The target is the pilus assembly protein PilZ from Gammaproteobacteria.

Target sequence: MSELRKSQRTMLKCRMRVTHTEIGQIEVKSRDISDGGIFLMTDEFELPPIGSILEGQVQGMMDDAPIIKMEIVRVEADGVGLRFILDDKDSD

Starting nanobody, numbered sequentially along its chain: QVQLQESGGGLVQPGGSLRLSCAASGLTSSINTMGWFRQAPGKEREFVAMIMLLLGIIDYADSVKGRFTISRDNGKNTVYLQMDSLKPEDTAVYYCAAKYTIKGLGNGAEEYESWGQGTQVTVSS

Backbone model:
């Protein structure tokens, strides 16, 4: 018996500012989140391909929310799944 | 394991304000989310607010939206709960809590793995 996913997903609707050199800065909404990643609804925007790294920042909640690097790992018709870039040792 | 210590509770008149603090110590780099819960006499412990530290994602119980604000100190593992426009119904012991993985957002107290001792907030007319 196999499972489709190991990580649990939580439905979450929040606004995200996403930045990338090829797309500039856009605002999208999330669909769900897990410990390792987030799904963003991007159906009105053309995004870079799988493997591209974006910067994301939650809007309208914390005044100085962190900017987080994320990698596109899955593309669906209405959005993209991204994993958080959380390397333990790769800081400098 | 982390250790959580609340402070800032007390007695305040209706319409007043109070700020709670929760300082985390120990293996604090493993914390995913910090939150506030409260328990009034004769009631079950209920969710108040939370902040997911990685992204700064915040959620509130409907009963406190617009009156309470959760925030954090980036230089330390301290979260705050600013409570404005306090009502007698806000009287409770307020607990700080932490969880190390995201399993859900909102009022799942059983998802939180570390708890403080609680601080009493009393709003009396």
């Amino acid at each position: 018996m196999s499972e489709l996913r190991k990580s649990q997903r939580t439905m979450l609707k929040c606004r995200m500012r996403v930045t990338h050199t090829e797309i500039g800065q856009i605002e999208v909404k999330s669909r769900d989140i897990s410990d390792g990643g987030i799904f963003l609804m991007t159906d009105e925007f053309e995004l870079p391909p799988i493997g591209s790294i974006l910067e994301g920042q939650v809007q309208g909640m914390m005044d100085d929310a962190p900017i987080i690097k994320m990698e596109i790992v899955r593309v669906e018709a209405d959005g993209v799944g991204l994993r958080f870039i959380l390397d333990d040792k790769d800081s400098d | 394991q982390v250790q959580l210590q609340e402070s800032g509770g007390g007695l305040v008149q209706p319409g007043g304000s109070l700020r709670l603090s929760c300082a985390a110590s120990g293996l604090t780099s493993s914390i995913n989310t910090m939150g506030w819960f409260r328990q009034a006499p004769g009631k079950e412990r209920e969710f108040v607010a939370m902040i997911m530290l990685l992204l700064g994602i915040i959620d509130y119980a409907d009963s406190v939206k617009g009156r309470f604000t959760i925030s954090r100190d980036n230089g330390k593992n301290t979260v705050y709960l600013q409570m404005d426009s306090l009502k007698p119904e806000d009287t409770a012991v307020y607990y700080c809590a932490a969880k190390y993985t995201i399993k859900g957002l909102g009022n799942g107290a059983e998802e939180y793995e570390s708890w403080g001792q609680g601080t009493q907030v009393t709003v009396s007319s």

All structures and binding outcomes here are computed predictions, and none has been measured.

## Leu55Ile

Does Leu55Ile make the nanobody stick better to PilZ? No, predicted binding is much worse. Ile55, in the binder's CDR2 loop, rests against target Ile68 and Phe84 as leucine does, but the pose shifts. Binder Ile57 gains target Ile33, while Met52 loses it and Ile102 loses its backbone hydrogen bond to target Asp35. Branching closer to the backbone may fit this hydrophobic site poorly. The starting sequence remains the working design.

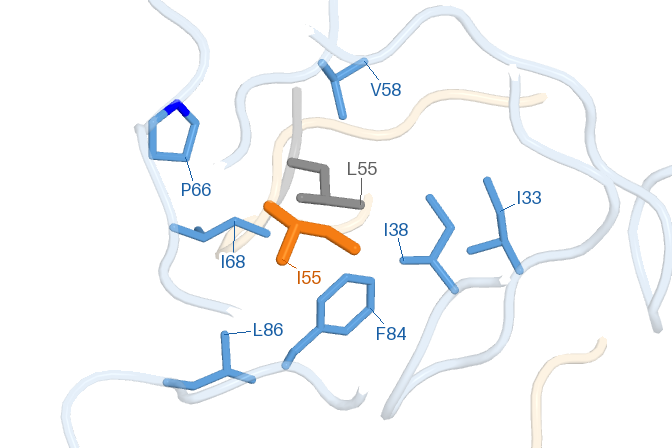
Leu55Ile near target Ile33, Ile68 and Phe84, with the old side chain gray, the new one orange and target residues blue. Throughout, dashed lines are the polar contacts of just the one model drawn; the text follows the consensus of the predictions, so the two can differ.

## Leu54Ala with Ile102Leu

How would Leu54Ala with Ile102Leu change the interaction? It is predicted to weaken greatly, and no reliable pose emerges. In the working design, binder Leu54 lies against target Ile68, Phe84 and Leu86. Ile102, in CDR3, lies along target Ile33, Ser34 and Asp35. Alanine removes hydrophobic bulk and leucine changes the side chain's shape, so either could be responsible.

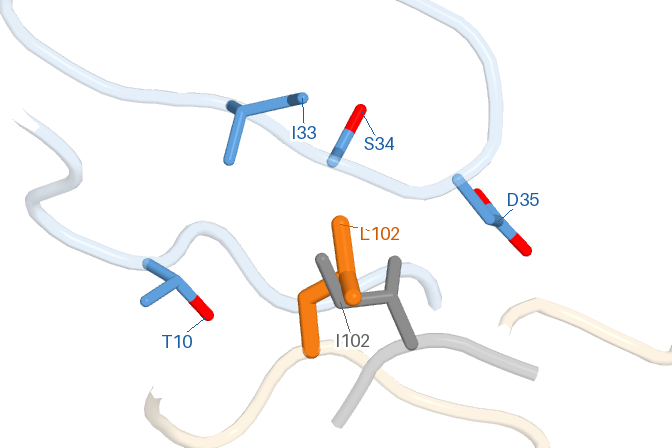
Ile102Leu beside target Thr10, Ile33, Ser34 and Asp35.

## Gly56Asp

Does Gly56Asp make this a weaker binder? Yes, far weaker in the prediction, with no convincing bound arrangement. Binder Gly56 only grazes target Met61, Met62 and Pro66. Aspartate may crowd a charge against that nonpolar loop, or CDR2 may need a backbone turn that glycine makes more easily.

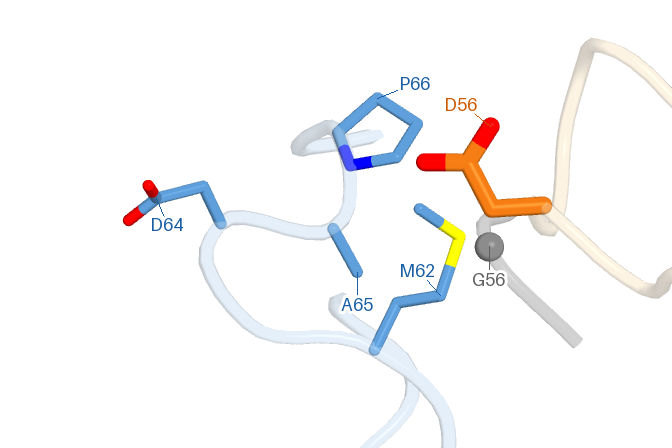
Gly56Asp near target Met62, Asp64, Ala65 and Pro66.

## Leu54Phe with Ile58Gly

Should Leu54Phe with Ile58Gly be a priority to make? No, computed binding falls sharply and the pose is uncertain. Phenylalanine may be too bulky for leucine's place against target Ile68, Phe84 and Leu86, while glycine removes the side chain that covers target Met62. This mutant cannot separate the two effects.

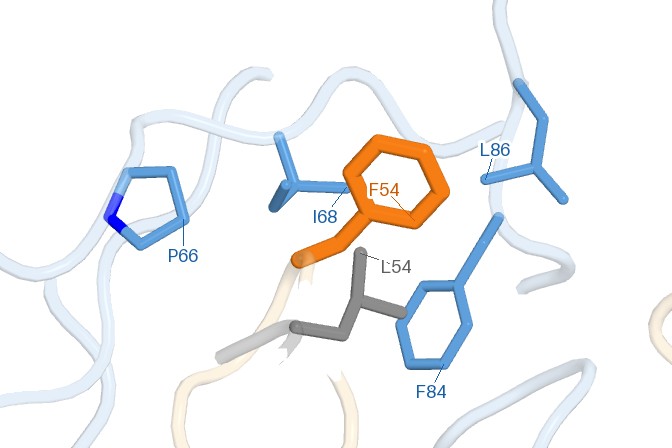
Leu54Phe beside target Pro66, Ile68, Phe84 and Leu86.

## Ile57Val

Does binding get worse or better with Ile57Val? Worse, according to the model. Binder Ile57 nestles against target Leu12, Val58 and Met61. Valine keeps Met61 and picks up Ile33, but no longer reaches Leu12 or Val58. Isoleucine's extra carbon probably helps fill this hydrophobic patch, and Ile57 stays.

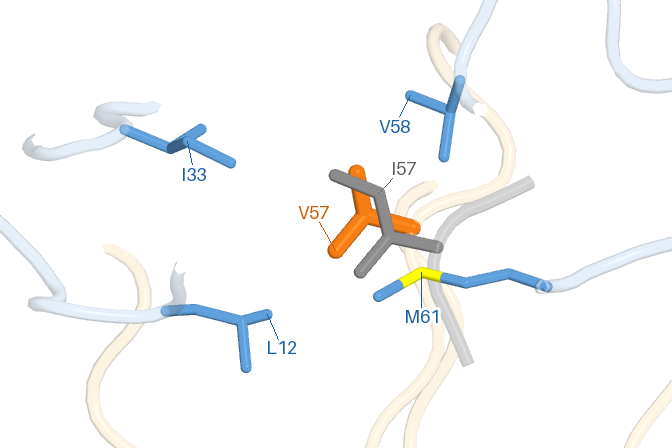
Ile57Val among target Leu12, Ile33, Val58 and Met61.

## Asn32Lys with Met52Ile

Do Asn32Lys and Met52Ile together help the nanobody hold on? Yes, predicted binding improves greatly, and this mutant becomes the working design. Neither new side chain does much directly. In CDR1, Asn32 brushes target Asp35, whereas Lys32 has no lasting contact. Met52 rests on target Ile33, whereas Ile52 only skims Leu12.

The gains appear elsewhere. Binder Leu55 now meets target Ile33, Thr101 forms a hydrogen bond to Asp35, and the backbone of Gly104 forms one to Thr10. The pair may let CDR2 and CDR3 settle more snugly, though neither substitution can be credited alone.

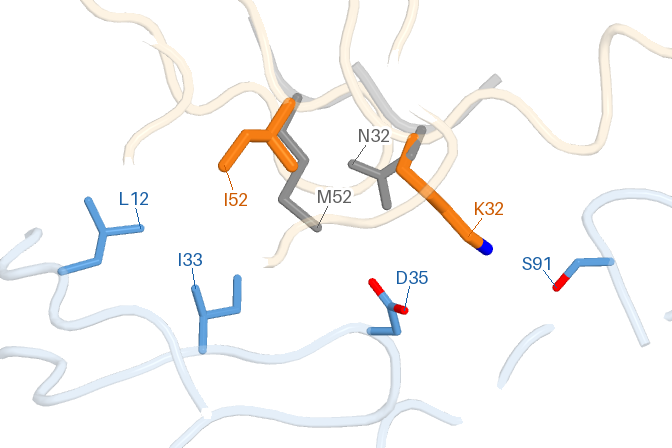
Met52Ile and Asn32Lys with target Leu12, Ile33, Asp35 and Ser91.

## Ala109Pro

What would Ala109Pro do to the interaction? It is expected to leave it about the same. Neither residue at this CDR3 position keeps in contact with PilZ, and the loop seems to tolerate proline's stiffer backbone here. The working design keeps alanine.

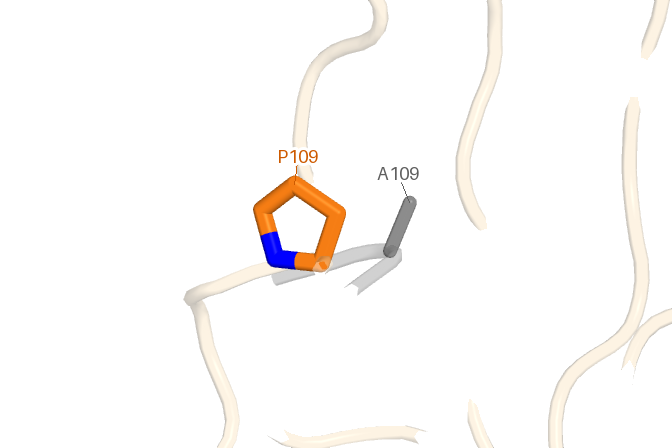
Ala109Pro, with no target residue close enough to draw.

## Leu55Tyr with Ile102Thr

Do Leu55Tyr and Ile102Thr weaken the binder? Yes, by a large predicted margin, and the pose moves. Tyr55 retains leucine's contacts with target Ile33, Ile68 and Phe84, adds Val58, and forms hydrogen bonds to the backbone of Ser34 and Gly37. Thr102 keeps the backbone hydrogen bond to target Asp35 and bonds to it through its side chain too, but gives up isoleucine's packing along Ile33 to Asp35. The new polar contacts apparently do not make up for the altered fit.

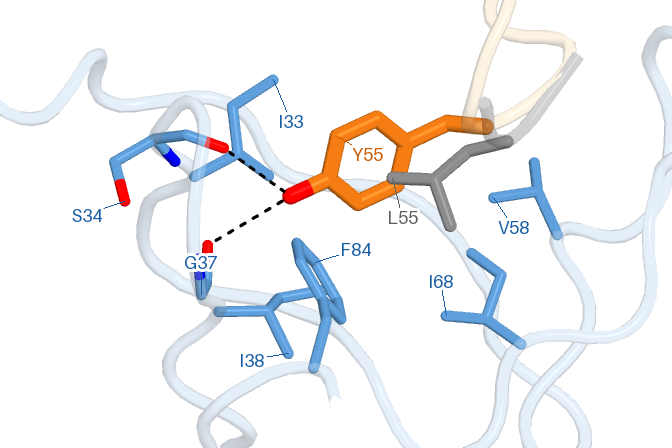
Leu55Tyr among target Ile33, Ser34, Gly37, Val58, Ile68 and Phe84.

## Ile52Tyr with Leu105Thr

Is Ile52Tyr with Leu105Thr worth prioritizing? No, modelled binding falls. Tyr52 loses isoleucine's light touch on target Leu12. Binder Leu105, which lies on target Thr10 and Leu12 in the starting design, has no persistent contact in the working design, and neither does Thr105. The clearest loss is indirect: binder Leu55 leaves target Ile33. A bulky ring at 52 might disturb CDR2, but the threonine could also contribute.

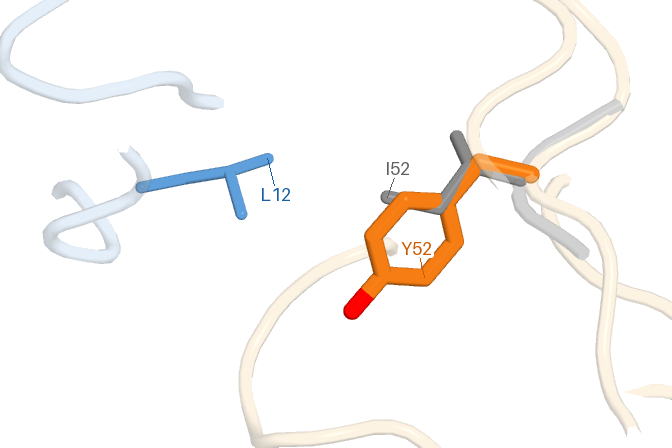
Ile52Tyr near target Leu12.

## Lys103Arg

Is binding better or worse with Lys103Arg? Most likely neither, as the prediction hardly moves. Binder Lys103 lightly touches target Ser7, Gln8, Thr10 and Asp35. Arginine settles against Gln8 and forms a salt bridge with Asp35. That brings no clear gain, perhaps because pairing the charges barely repays the cost of drawing them out of water. The substitution is not kept.

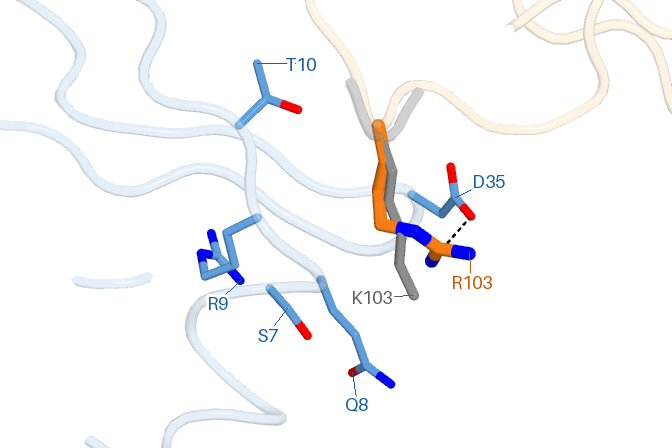
Lys103Arg beside target Ser7, Gln8, Arg9, Thr10 and Asp35.

## Leu55Arg

Does Leu55Arg tighten the nanobody's grip? No, predicted binding is far worse, and the model finds no dependable pose. Binder Leu55 sits among target Ile33, Ile68 and Phe84. Arginine would presumably push a long, charged side chain into a hydrophobic site that offers it no acidic partner.

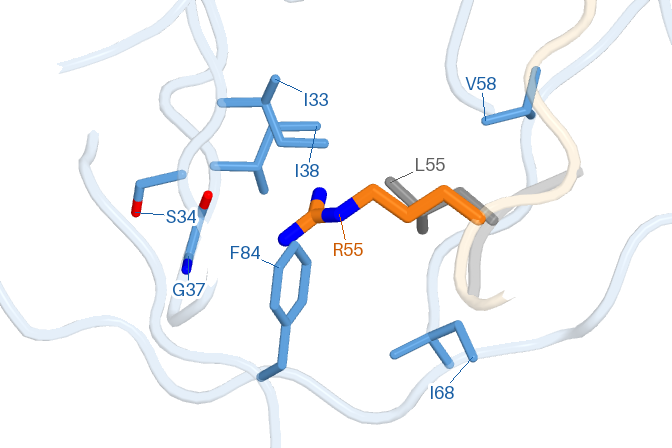
Leu55Arg laid onto the earlier design's pose, among target Ile33, Ile38, Val58, Ile68 and Phe84.

## Ser29Tyr with Leu54Val

How would Ser29Tyr with Leu54Val affect the interaction? It would weaken it, by the model's estimate. Binder Ser29 in CDR1 just brushes target Asp90, and tyrosine finds no stable partner. Val54 keeps target Phe84 but loses Ile68 and Leu86, while neighboring Leu55 trades Ile33 for Val58. Valine's shorter reach is a plausible cause, although it is not tested alone.

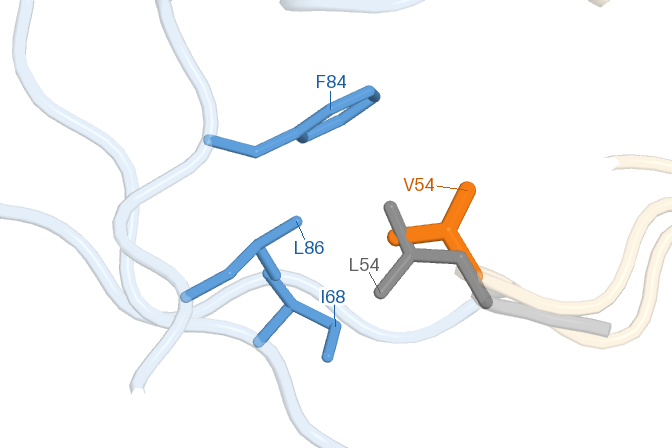
Leu54Val beside target Ile68, Phe84 and Leu86.

## Leu53Asp

Is the Leu53Asp mutant a weaker binder? Yes, it is predicted to be weaker. Both leucine and aspartate make only glancing contact with target Pro66, so the contacts do not explain the drop. A charge beside the hydrophobic residues of CDR2 might unsettle the loop.

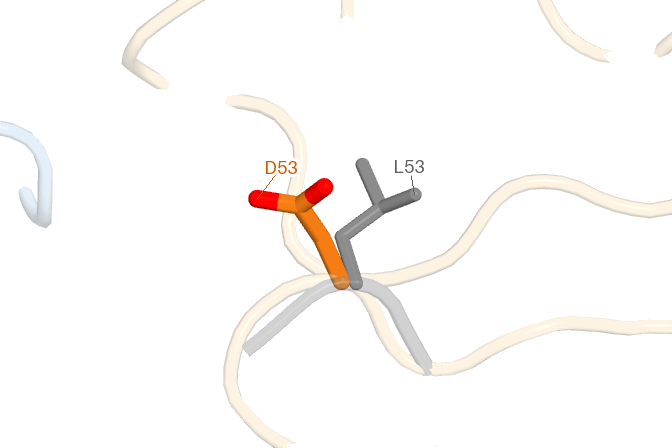
Leu53Asp, with no target residue close enough to draw.

## Lys103Pro with Leu105Arg

Does Lys103Pro with Leu105Arg deserve priority? No, expected binding drops steeply. Pro103 only grazes target Thr10, Ile33 and Ser34, in place of lysine's light contacts. Arg105 brings a positive charge close to target Arg5, where leucine has no regular partner. Binder Thr101 also loses its hydrogen bond to target Asp35. Charge repulsion, a constrained CDR3 backbone or both may be at work.

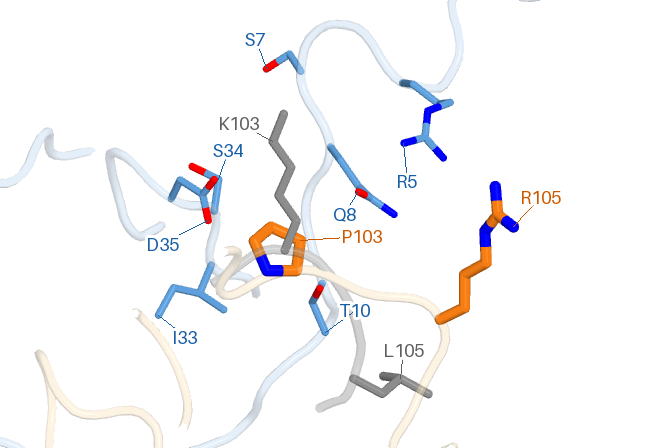
Lys103Pro and Leu105Arg near target Arg5, Gln8, Thr10, Ile33, Ser34 and Asp35.

## Leu55Tyr

Does binding get worse or better with Leu55Tyr alone? Much worse, the model predicts. Tyrosine keeps target Ile68 and Phe84, adds Ile38 and Val58, and forms a hydrogen bond to the backbone of Gly37, but loses Ile33. It therefore causes a large drop even without Ile102Thr. Together with the isoleucine and arginine mutants, this suggests that the site favors leucine's particular size and shape as well as its nonpolar character.

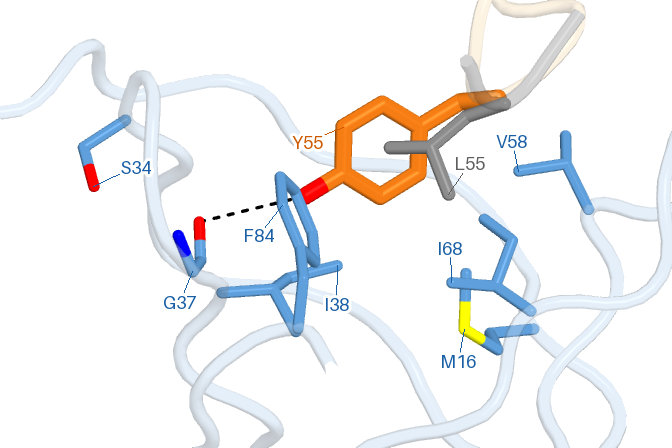
Leu55Tyr among target Gly37, Ile38, Val58, Ile68 and Phe84.

## Lys103Leu

Does Lys103Leu make the nanobody stick better? Yes, predicted binding improves, and the substitution joins the working design. Where lysine only skims the surface, leucine lies against target Gln8, Arg9 and Ser34. These residues are polar, but their carbon atoms can support a nonpolar neighbor. Since arginine's salt bridge brings no clear gain, close packing without a charge to bury seems more useful here.

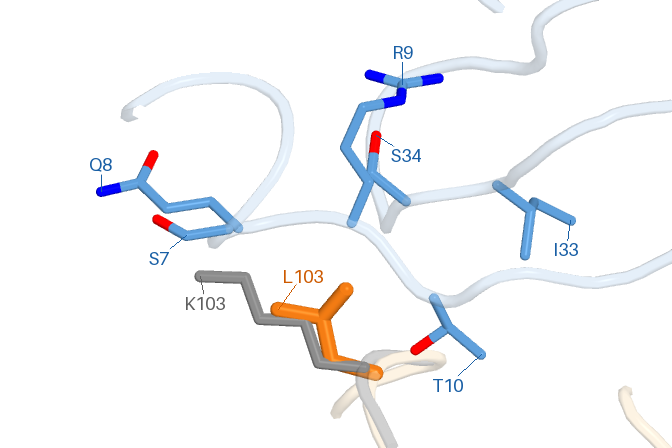
Lys103Leu beside target Gln8, Arg9, Thr10 and Ser34.

## What PilZ wants from a binder

The best design overall carries Asn32Lys, Met52Ile and Lys103Leu. Its predicted binding is far better than that of the starting nanobody, and its interface is modelled with confidence.

Final sequence: QVQLQESGGGLVQPGGSLRLSCAASGLTSSIKTMGWFRQAPGKEREFVAMIILLLGIIDYADSVKGRFTISRDNGKNTVYLQMDSLKPEDTAVYYCAAKYTILGLGNGAEEYESWGQGTQVTVSS

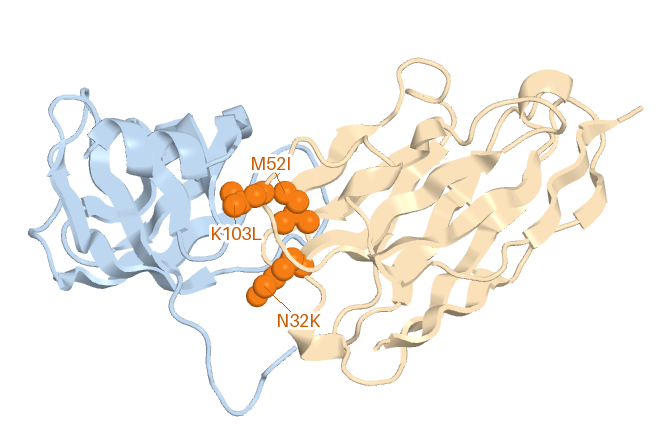
The whole final complex, with the target pale blue, the binder pale orange and side chains that differ from the start as orange spheres.

The predictions favor a closely fitted hydrophobic CDR2. In the final design, binder Leu54 covers target Ile68, Phe84 and Leu86, Leu55 meets Ile33 and Phe84, and Ile57 lies against Leu12, Val58 and Met61. Binder Ile58 and framework Arg72 flank target Met62. Glycine is preferred to aspartate at 56, and Lys32 with Ile52 is favored as a pair despite little direct contact.

In CDR3, they favor nonpolar packing combined with hydrogen bonds. Binder Ile102 follows target Ile33 to Asp35, and Leu103 rests on Gln8, Arg9 and Ser34. Thr101 and the backbone of Ile102 bond to target Asp35, and the backbone of Gly104 bonds to Thr10.

They argue against charges at binder positions 53, 55 and 56, a shorter side chain at 57, and isoleucine or tyrosine at 55. Resizing Leu54, replacing Ile102 and placing a positive charge near target Arg5 also look risky, though these appear only in paired substitutions. Extra hydrogen bonds or a salt bridge do not by themselves promise stronger predicted binding, so preserving the hydrophobic fit comes first.